A phenylalanine sits on a helix of the target, a bacterial Nudix hydrolase domain-containing protein, at a site where nonpolar side chains mix with charged ones. Our binder is a nanobody directed at this helix and the loops and strands around it.

Target sequence: MDCSFNTAEGRFNFRVGAIILHNDMLLMVRNSRDPYYYSVGGRVKMNESIEAAVIREVFEETRIVYEIDRLAFIHENFFTLHTNGQRYHELSFFFYMKPSNRTNFVGGSFTQDGIEESLEWLPLSDLVNLKVYPQFFASELLKPVAEIKHFVTFE

Starting nanobody: QVQLQESGGGLVQPGGSLRLSCAASGFTSNFVLMSWVRQAPGEGREWVSIIISSDGSTYYADSVKGRFTIARDNVKNTLYLLMDSLKSDDTAVYYCARLSVSNGRIHYSWGQGTQVTVSS

The two are predicted to dock like this:
Amino acid sequence: MDCSFNTAEGRFNFRVGAIILHNDMLLMVRNSRDPYYYSVGGRVKMNESIEAAVIREVFEETRIVYEIDRLAFIHENFFTLHTNGQRYHELSFFFYMKPSNRTNFVGGSFTQDGIEESLEWLPLSDLVNLKVYPQFFASELLKPVAEIKHFVTFE
Amino acid sequence: QVQLQESGGGLVQPGGSLRLSCAASGFTSNFVLMSWVRQAPGEGREWVSIIISSDGSTYYADSVKGRFTIARDNVKNTLYLLMDSLKSDDTAVYYCARLSVSNGRIHYSWGQGTQVTVSS
């Protein structure tokens, strides 16, 4: 059961994301219908730590157990879907994962709406030219990282 | 600390079946997955099957898919591997393993292993 839920004031989403790098390439998710790229990850389950969640989500999508390097970003995102007016309060934790020698992935995944997703390696230098979420990946992943950064966005 | 103890190995003819058990004792909460891993003589360790703690999803290596079944009994804190249609290539020491994470650190707990020998 996901630790995400609807209220009269909007939907709360609790998520994790993984930053997986190989030869200056970032692993990202693209669905078959949208030209957008998302971080590898998903919703945290009830009674699951964010560290357990990110390892689980990465394994479920890649079939590889990646080790955590460090927590990098804490993101609060407040947005309204254009299609139905649904308000979202989204809390996300992003982790750098330690590199793996395995880079081949098998199969796709589906969103809750049944839309097919696929994994792609993207050069870090290309992110500025692509629609990536979270948007700050395009700039922040090119910087030296020494500390956890906290982002708040309203859309 | 978690201690893992495997049992159920033995000598079996090709086409036969075995059920391996892995009893967990000690602290048993807050883990990501459990798995069976095997090591044939002169070879490295090869993962066989995985079960996810949070939702019970199961995964199998291609070499065993359709023949092996992983299951967990949360009441008994026991992990099982049901092995059917055994082949000589399945001969190995089988280890139970548990992956946990705490304070950013991954920890693997391993059992001592149980020998499975498939021979005519």

All structures and changes in binding here come from computation, not from experiments. Residues are numbered sequentially along each chain, without an antibody numbering scheme. Each mutant is made from, and compared with, the best design so far, which we call the parent.

## Mutant 1: Tyr59

We change tyrosine 59 to arginine in the binder's CDR2, where the tyrosine rests against the target's helical phenylalanine, Phe59, and its Arg63. With this change, affinity will probably fall sharply. No reliable complex is predicted, plausibly because an aromatic contact is lost and a positive charge arrives beside target Arg63.

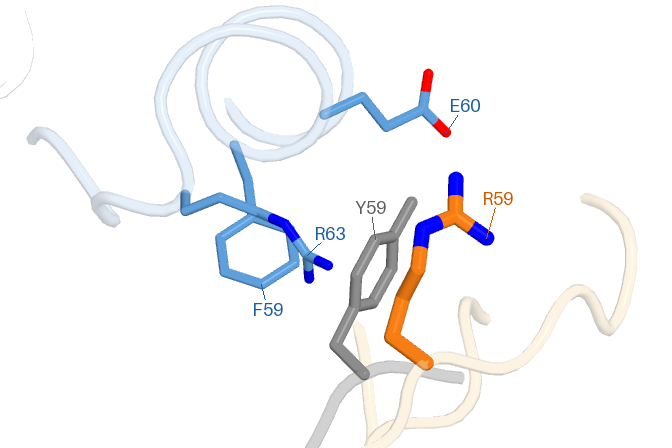
Tyrosine 59 to arginine, with the old side chain gray, the new one orange, and target Phe59, Glu60 and Arg63 blue. In every panel, a dashed line is a polar contact in that particular model; some don't hold up in repeat predictions, and the text doesn't count them.

## Mutant 2: Val32 and Tyr59

Tyrosine 59 to arginine now comes with valine 32 to leucine. This CDR1 valine touches target Ala52, Ile55 and Arg56. Swapping in the pair is predicted to leave a far weaker binder. Its placement is uncertain, and since the arginine alone does as much, we cannot judge the leucine.

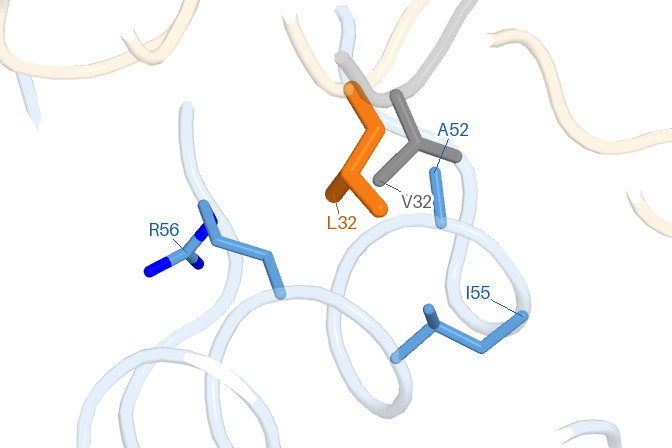
Valine 32 to leucine, with target Ala52, Ile55 and Arg56.

## Mutant 3: Ser54

We change serine 54 to valine in CDR2, where the serine only grazes target Lys45, Glu48 and Arg56. In predicted binding, this mutant is improved, and it becomes the parent. Val54 settles against target Lys45 and Glu48, probably using the nonpolar stems of these charged side chains.

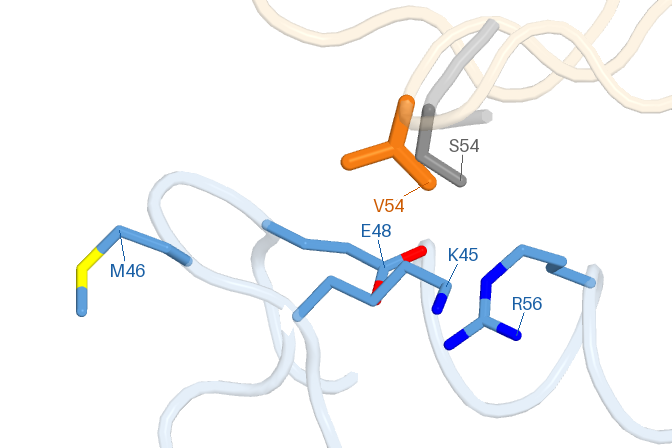
Serine 54 to valine, with target Lys45, Met46, Glu48 and Arg56.

## Mutant 4: Ile106

Isoleucine 106 to phenylalanine alters a CDR3 residue lying against target Ile55 and Glu67. The short version: likely much worse binding. The nanobody cannot be placed with confidence, suggesting that a rigid ring fits poorly in the isoleucine's space.

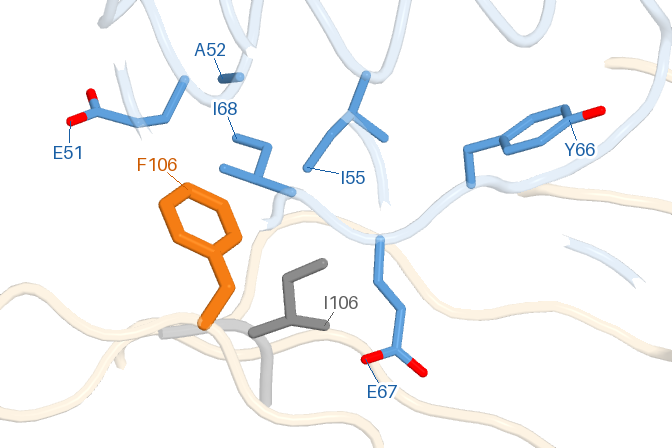
Isoleucine 106 to phenylalanine, with target Glu51, Ala52, Ile55, Tyr66, Glu67 and Ile68.

## Mutant 5: Tyr59 and Ser102

We combine tyrosine 59 to lysine with serine 102 to arginine. In this parent the tyrosine contacts target Phe59, Glu60 and Arg63, while the serine brushes target Glu51. With both changes, affinity is expected to drop steeply. No dependable binding mode emerges. Lysine may repeat arginine's problem at position 59, though neither change is tested alone.

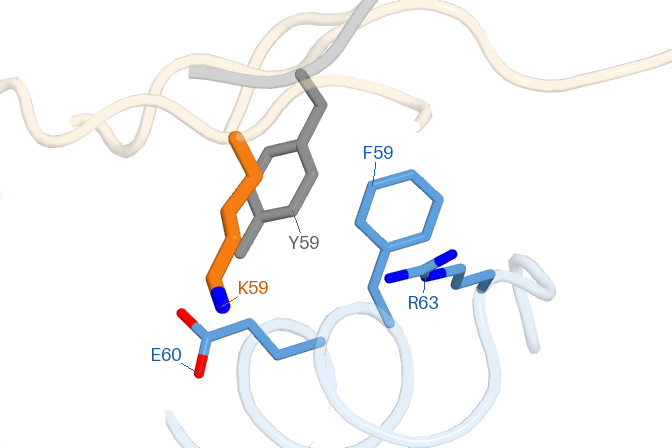
Tyrosine 59 to lysine, with target Phe59, Glu60 and Arg63.

## Mutant 6: Gly104

We change glycine 104 to tyrosine in CDR3, where the glycine makes a backbone hydrogen bond to target Glu51. Swapping in tyrosine is predicted to give a stronger binder, and this becomes the parent.

The hydrogen bond survives, and the ring lies against target Glu51, Ile68, Arg70 and Phe95. The nanobody also shifts, and its Asn103 gains a backbone hydrogen bond to target Glu51. The benefit probably comes from covering a partly nonpolar patch that glycine cannot reach.

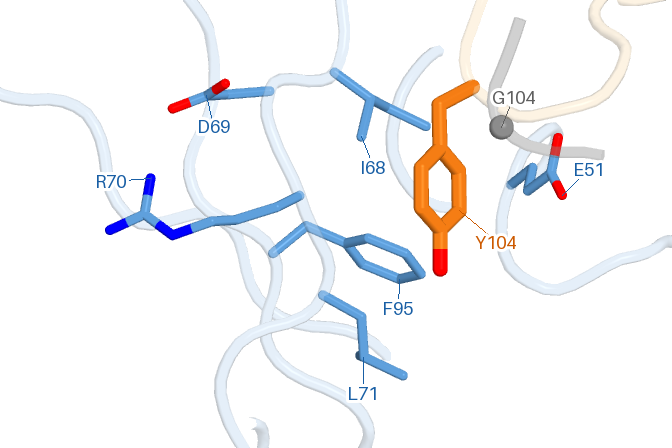
Glycine 104 to tyrosine, with target Glu51, Ile68, Asp69, Arg70, Leu71 and Phe95.

## Mutant 7: Ile52

Isoleucine 52 to phenylalanine enlarges a CDR2 residue touching target Arg56 and Phe59. In modelled binding, this mutant is about unchanged, so the parent stays. The ring keeps both partners. Binder Tyr104 gains target Leu71, and binder Asp55 no longer sits near the like-charged target Glu60, but binder Val32 loses target Ile55 and Arg56. These effects may cancel.

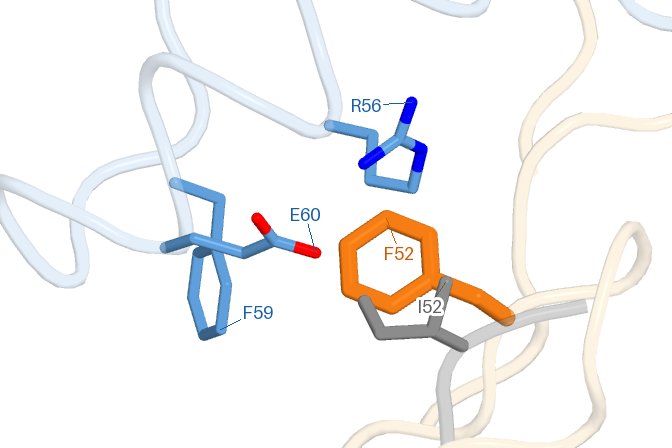
Isoleucine 52 to phenylalanine, with target Arg56, Phe59 and Glu60.

## Mutant 8: Asn103 and Tyr104

We change asparagine 103 to glycine and tyrosine 104 to glycine. Both make backbone hydrogen bonds to target Glu51, and the tyrosine covers the patch around target Ile68. In short: likely worse binding. Both bonds persist, but the ring's contacts vanish. That loss fits mutant 6, although a more flexible loop may also contribute.

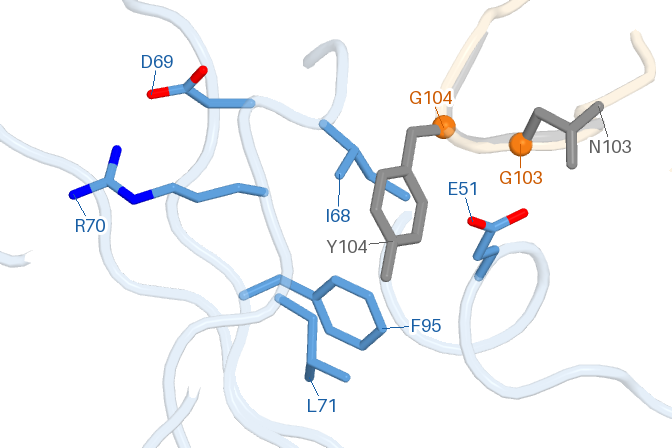
Tyrosine 104 to glycine and asparagine 103 to glycine, with target residues including Glu51, Ile68, Arg70 and Phe95.

## Mutant 9: Val32 and Leu99

Valine 32 to leucine is paired with leucine 99 to arginine. The valine sits on target Ala52, Ile55 and Arg56, and the CDR3 leucine on target Val65. With these changes, affinity will probably decrease greatly. The prediction finds no trustworthy arrangement. Crowding at the helix or a charge against target Val65 could each be responsible.

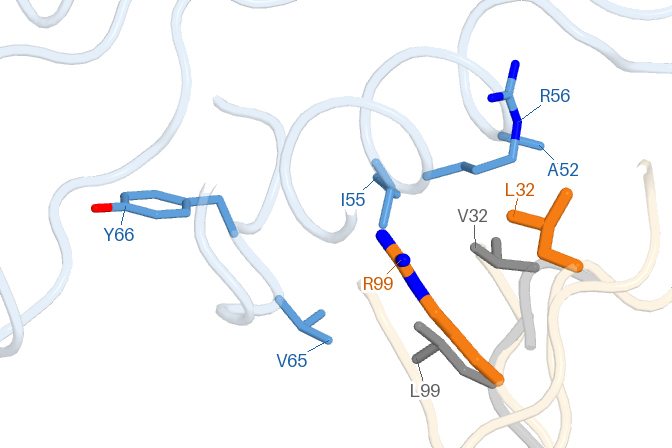
Valine 32 to leucine and leucine 99 to arginine, laid onto the parent's pose, with target Ala52, Ile55, Arg56, Val65 and Tyr66.

## Mutant 10: Val54

We change valine 54 to glutamate, where the valine meets target Lys45 and Glu48. Swapping in glutamate is expected to leave a much weaker binder. There is no reliable complex to inspect, but repulsion from target Glu48 and the cost of burying a charge may outweigh any attraction to the lysine.

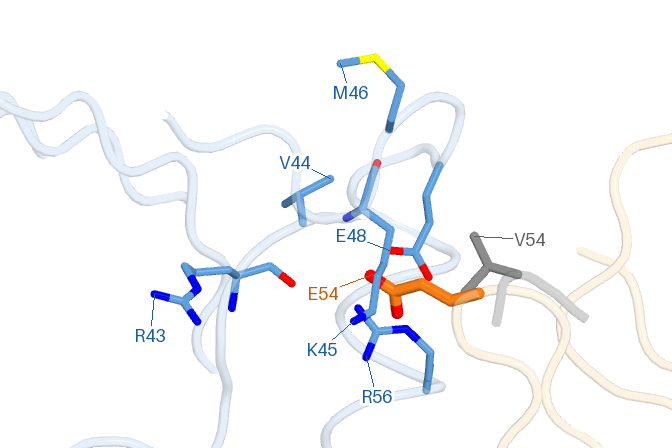
Valine 54 to glutamate, laid onto the parent's pose, with target residues including Lys45, Glu48 and Arg56.

## Mutant 11: Leu99

Leucine 99 to phenylalanine replaces the side chain resting on target Val65. In predicted binding, this mutant is impaired. The ring finds no lasting contact with the target, so shape seems to matter here as well as hydrophobicity.

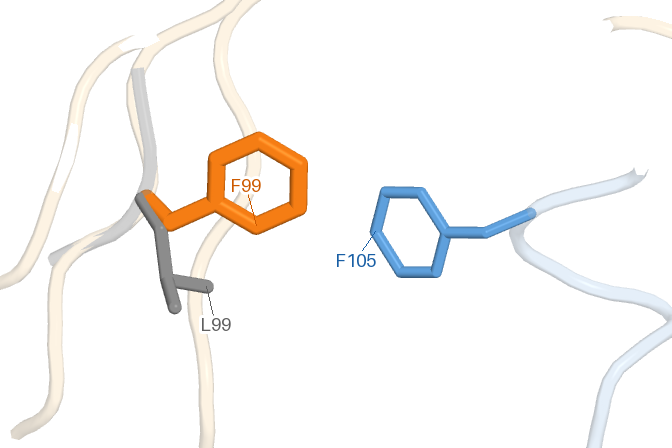
Leucine 99 to phenylalanine, with the parent laid onto the new pose and target Phe105 drawn.

## Mutant 12: Ser29

We change serine 29 to leucine in CDR1, where the serine just reaches target Asn47. The short version: likely no real change in binding, and the parent stays. Leucine makes fuller contact with that asparagine, but a nonpolar group against a polar loop residue probably earns little.

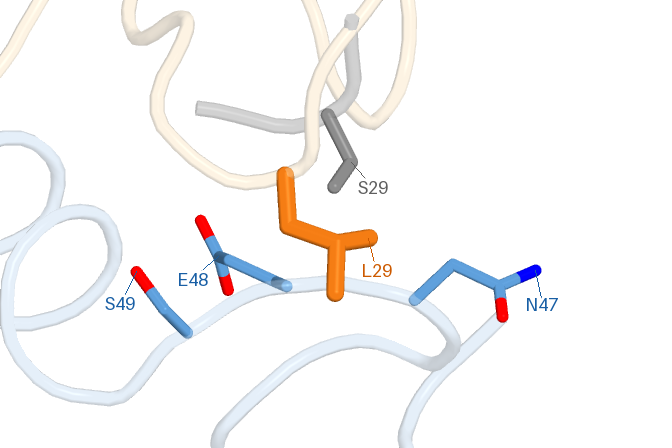
Serine 29 to leucine, with target Asn47, Glu48 and Ser49.

## Mutant 13: Phe31 and Leu33

We change phenylalanine 31 to glutamate and leucine 33 to phenylalanine in CDR1. Binder Phe31 has no stable target contact, and Leu33 only skims target Val65. With this pair, affinity will probably increase, and both changes enter the parent.

Binder Phe33 presses on target Val65, while Glu31 stays off the interface. New hydrogen bonds join binder Asn30 to target Ser49 and binder Tyr59 to target Glu60, against which it now also packs. Binder Ile52 loses its packing with target Phe59, as does binder Asp55 with target Lys45. The larger ring's reach is a plausible explanation, but we cannot divide the credit between the changes.

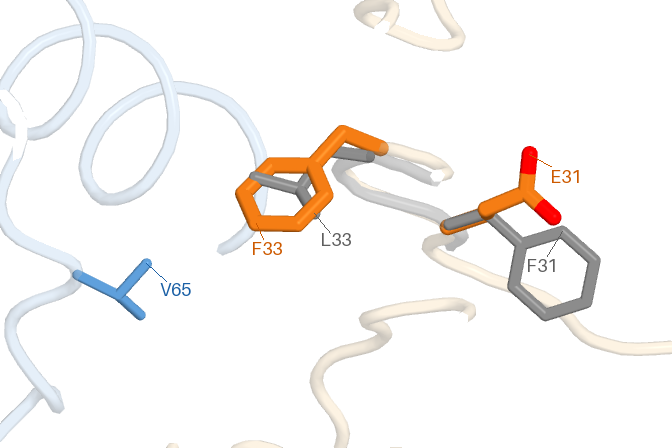
Leucine 33 to phenylalanine and phenylalanine 31 to glutamate, with target Val65.

## Mutant 14: Ile52

We change isoleucine 52 to arginine, where the isoleucine leans on target Arg56. Swapping in arginine is predicted to leave a far weaker binder. No convincing complex results. Since phenylalanine is tolerated here in an earlier parent, repulsion from target Arg56 is a likelier cause than bulk.

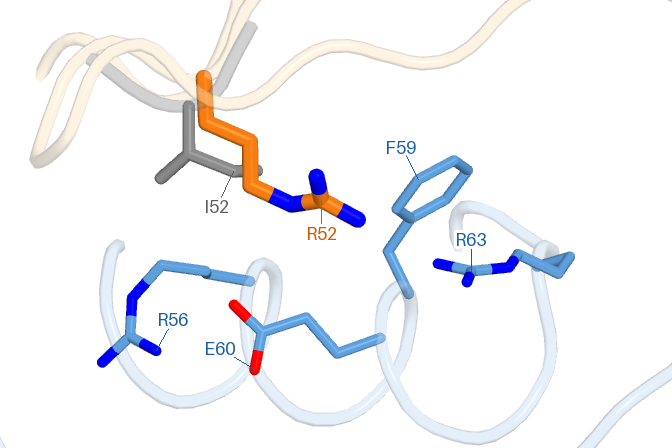
Isoleucine 52 to arginine, with target Arg56, Phe59, Glu60 and Arg63.

## Mutant 15: Arg105

Arginine 105 to lysine alters a CDR3 residue in faint contact with target Glu67. In computed binding, this mutant is essentially unchanged, and we keep the parent. Lysine preserves the charge and has no persistent target partner, suggesting that the faint contact matters little.

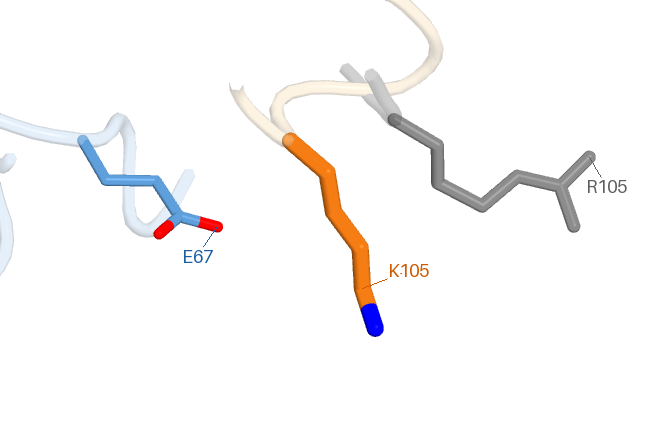
Arginine 105 to lysine, with target Glu67.

## Mutant 16: Tyr59 and Tyr104

We change tyrosine 59 to leucine and tyrosine 104 to valine. The first touches target Phe59, Glu60 and Arg63, and the second target Glu51, Ile68, Arg70 and Phe95. In brief: likely worse binding.

Binder Leu59 keeps target Phe59 and Arg63 but loses Glu60, hydrogen bond included. Binder Val104 retains the backbone bond yet packs only against target Ile68. Binder Asp55 regains its packing with target Lys45, apparently too little to compensate. Either missing ring could explain the decline.

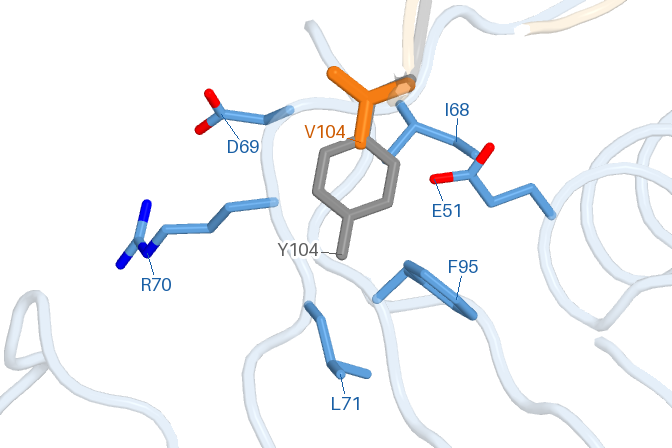
Tyrosine 104 to valine, with target residues including Glu51, Ile68, Arg70 and Phe95.

## What the target wants

The best design is mutant 13, predicted to bind far better than the start. It carries phenylalanine 31 to glutamate, leucine 33 to phenylalanine, serine 54 to valine and glycine 104 to tyrosine.

Final nanobody: QVQLQESGGGLVQPGGSLRLSCAASGFTSNEVFMSWVRQAPGEGREWVSIIISVDGSTYYADSVKGRFTIARDNVKNTLYLLMDSLKSDDTAVYYCARLSVSNYRIHYSWGQGTQVTVSS

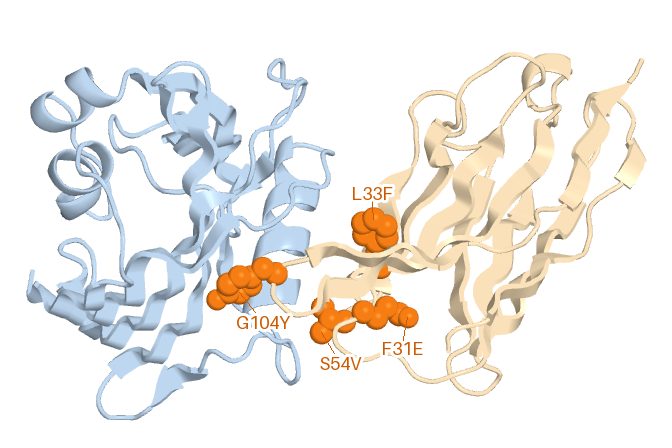
The final complex, with the target pale blue, the binder pale orange, and side chains that differ from the start as orange spheres.

The predictions favor two tyrosines on the binder. Tyr59 lies on target Phe59 and Arg63 and hydrogen-bonds to Glu60. Tyr104 covers target Ile68, Arg70 and Phe95, while the backbone at binder positions 103 and 104 holds target Glu51.

Around these, the favored design uses nonpolar side chains. Binder Val32, Ile50, Ile52 and Val101 line the helix, although positions 50 and 101 are never varied. On the target's loops, binder Val54 meets Lys45 and Glu48, binder Ile106 meets Glu67, and binder Leu99 and Phe33 share Val65, with Phe33 tested only alongside Glu31.

The predictions disfavor positive charge at binder positions 52 and 59, both beside target arginines, as well as glutamate at 54 and phenylalanine at 99 or 106. For all its charges, this site is modelled to prefer uncharged side chains shaped to fit against it.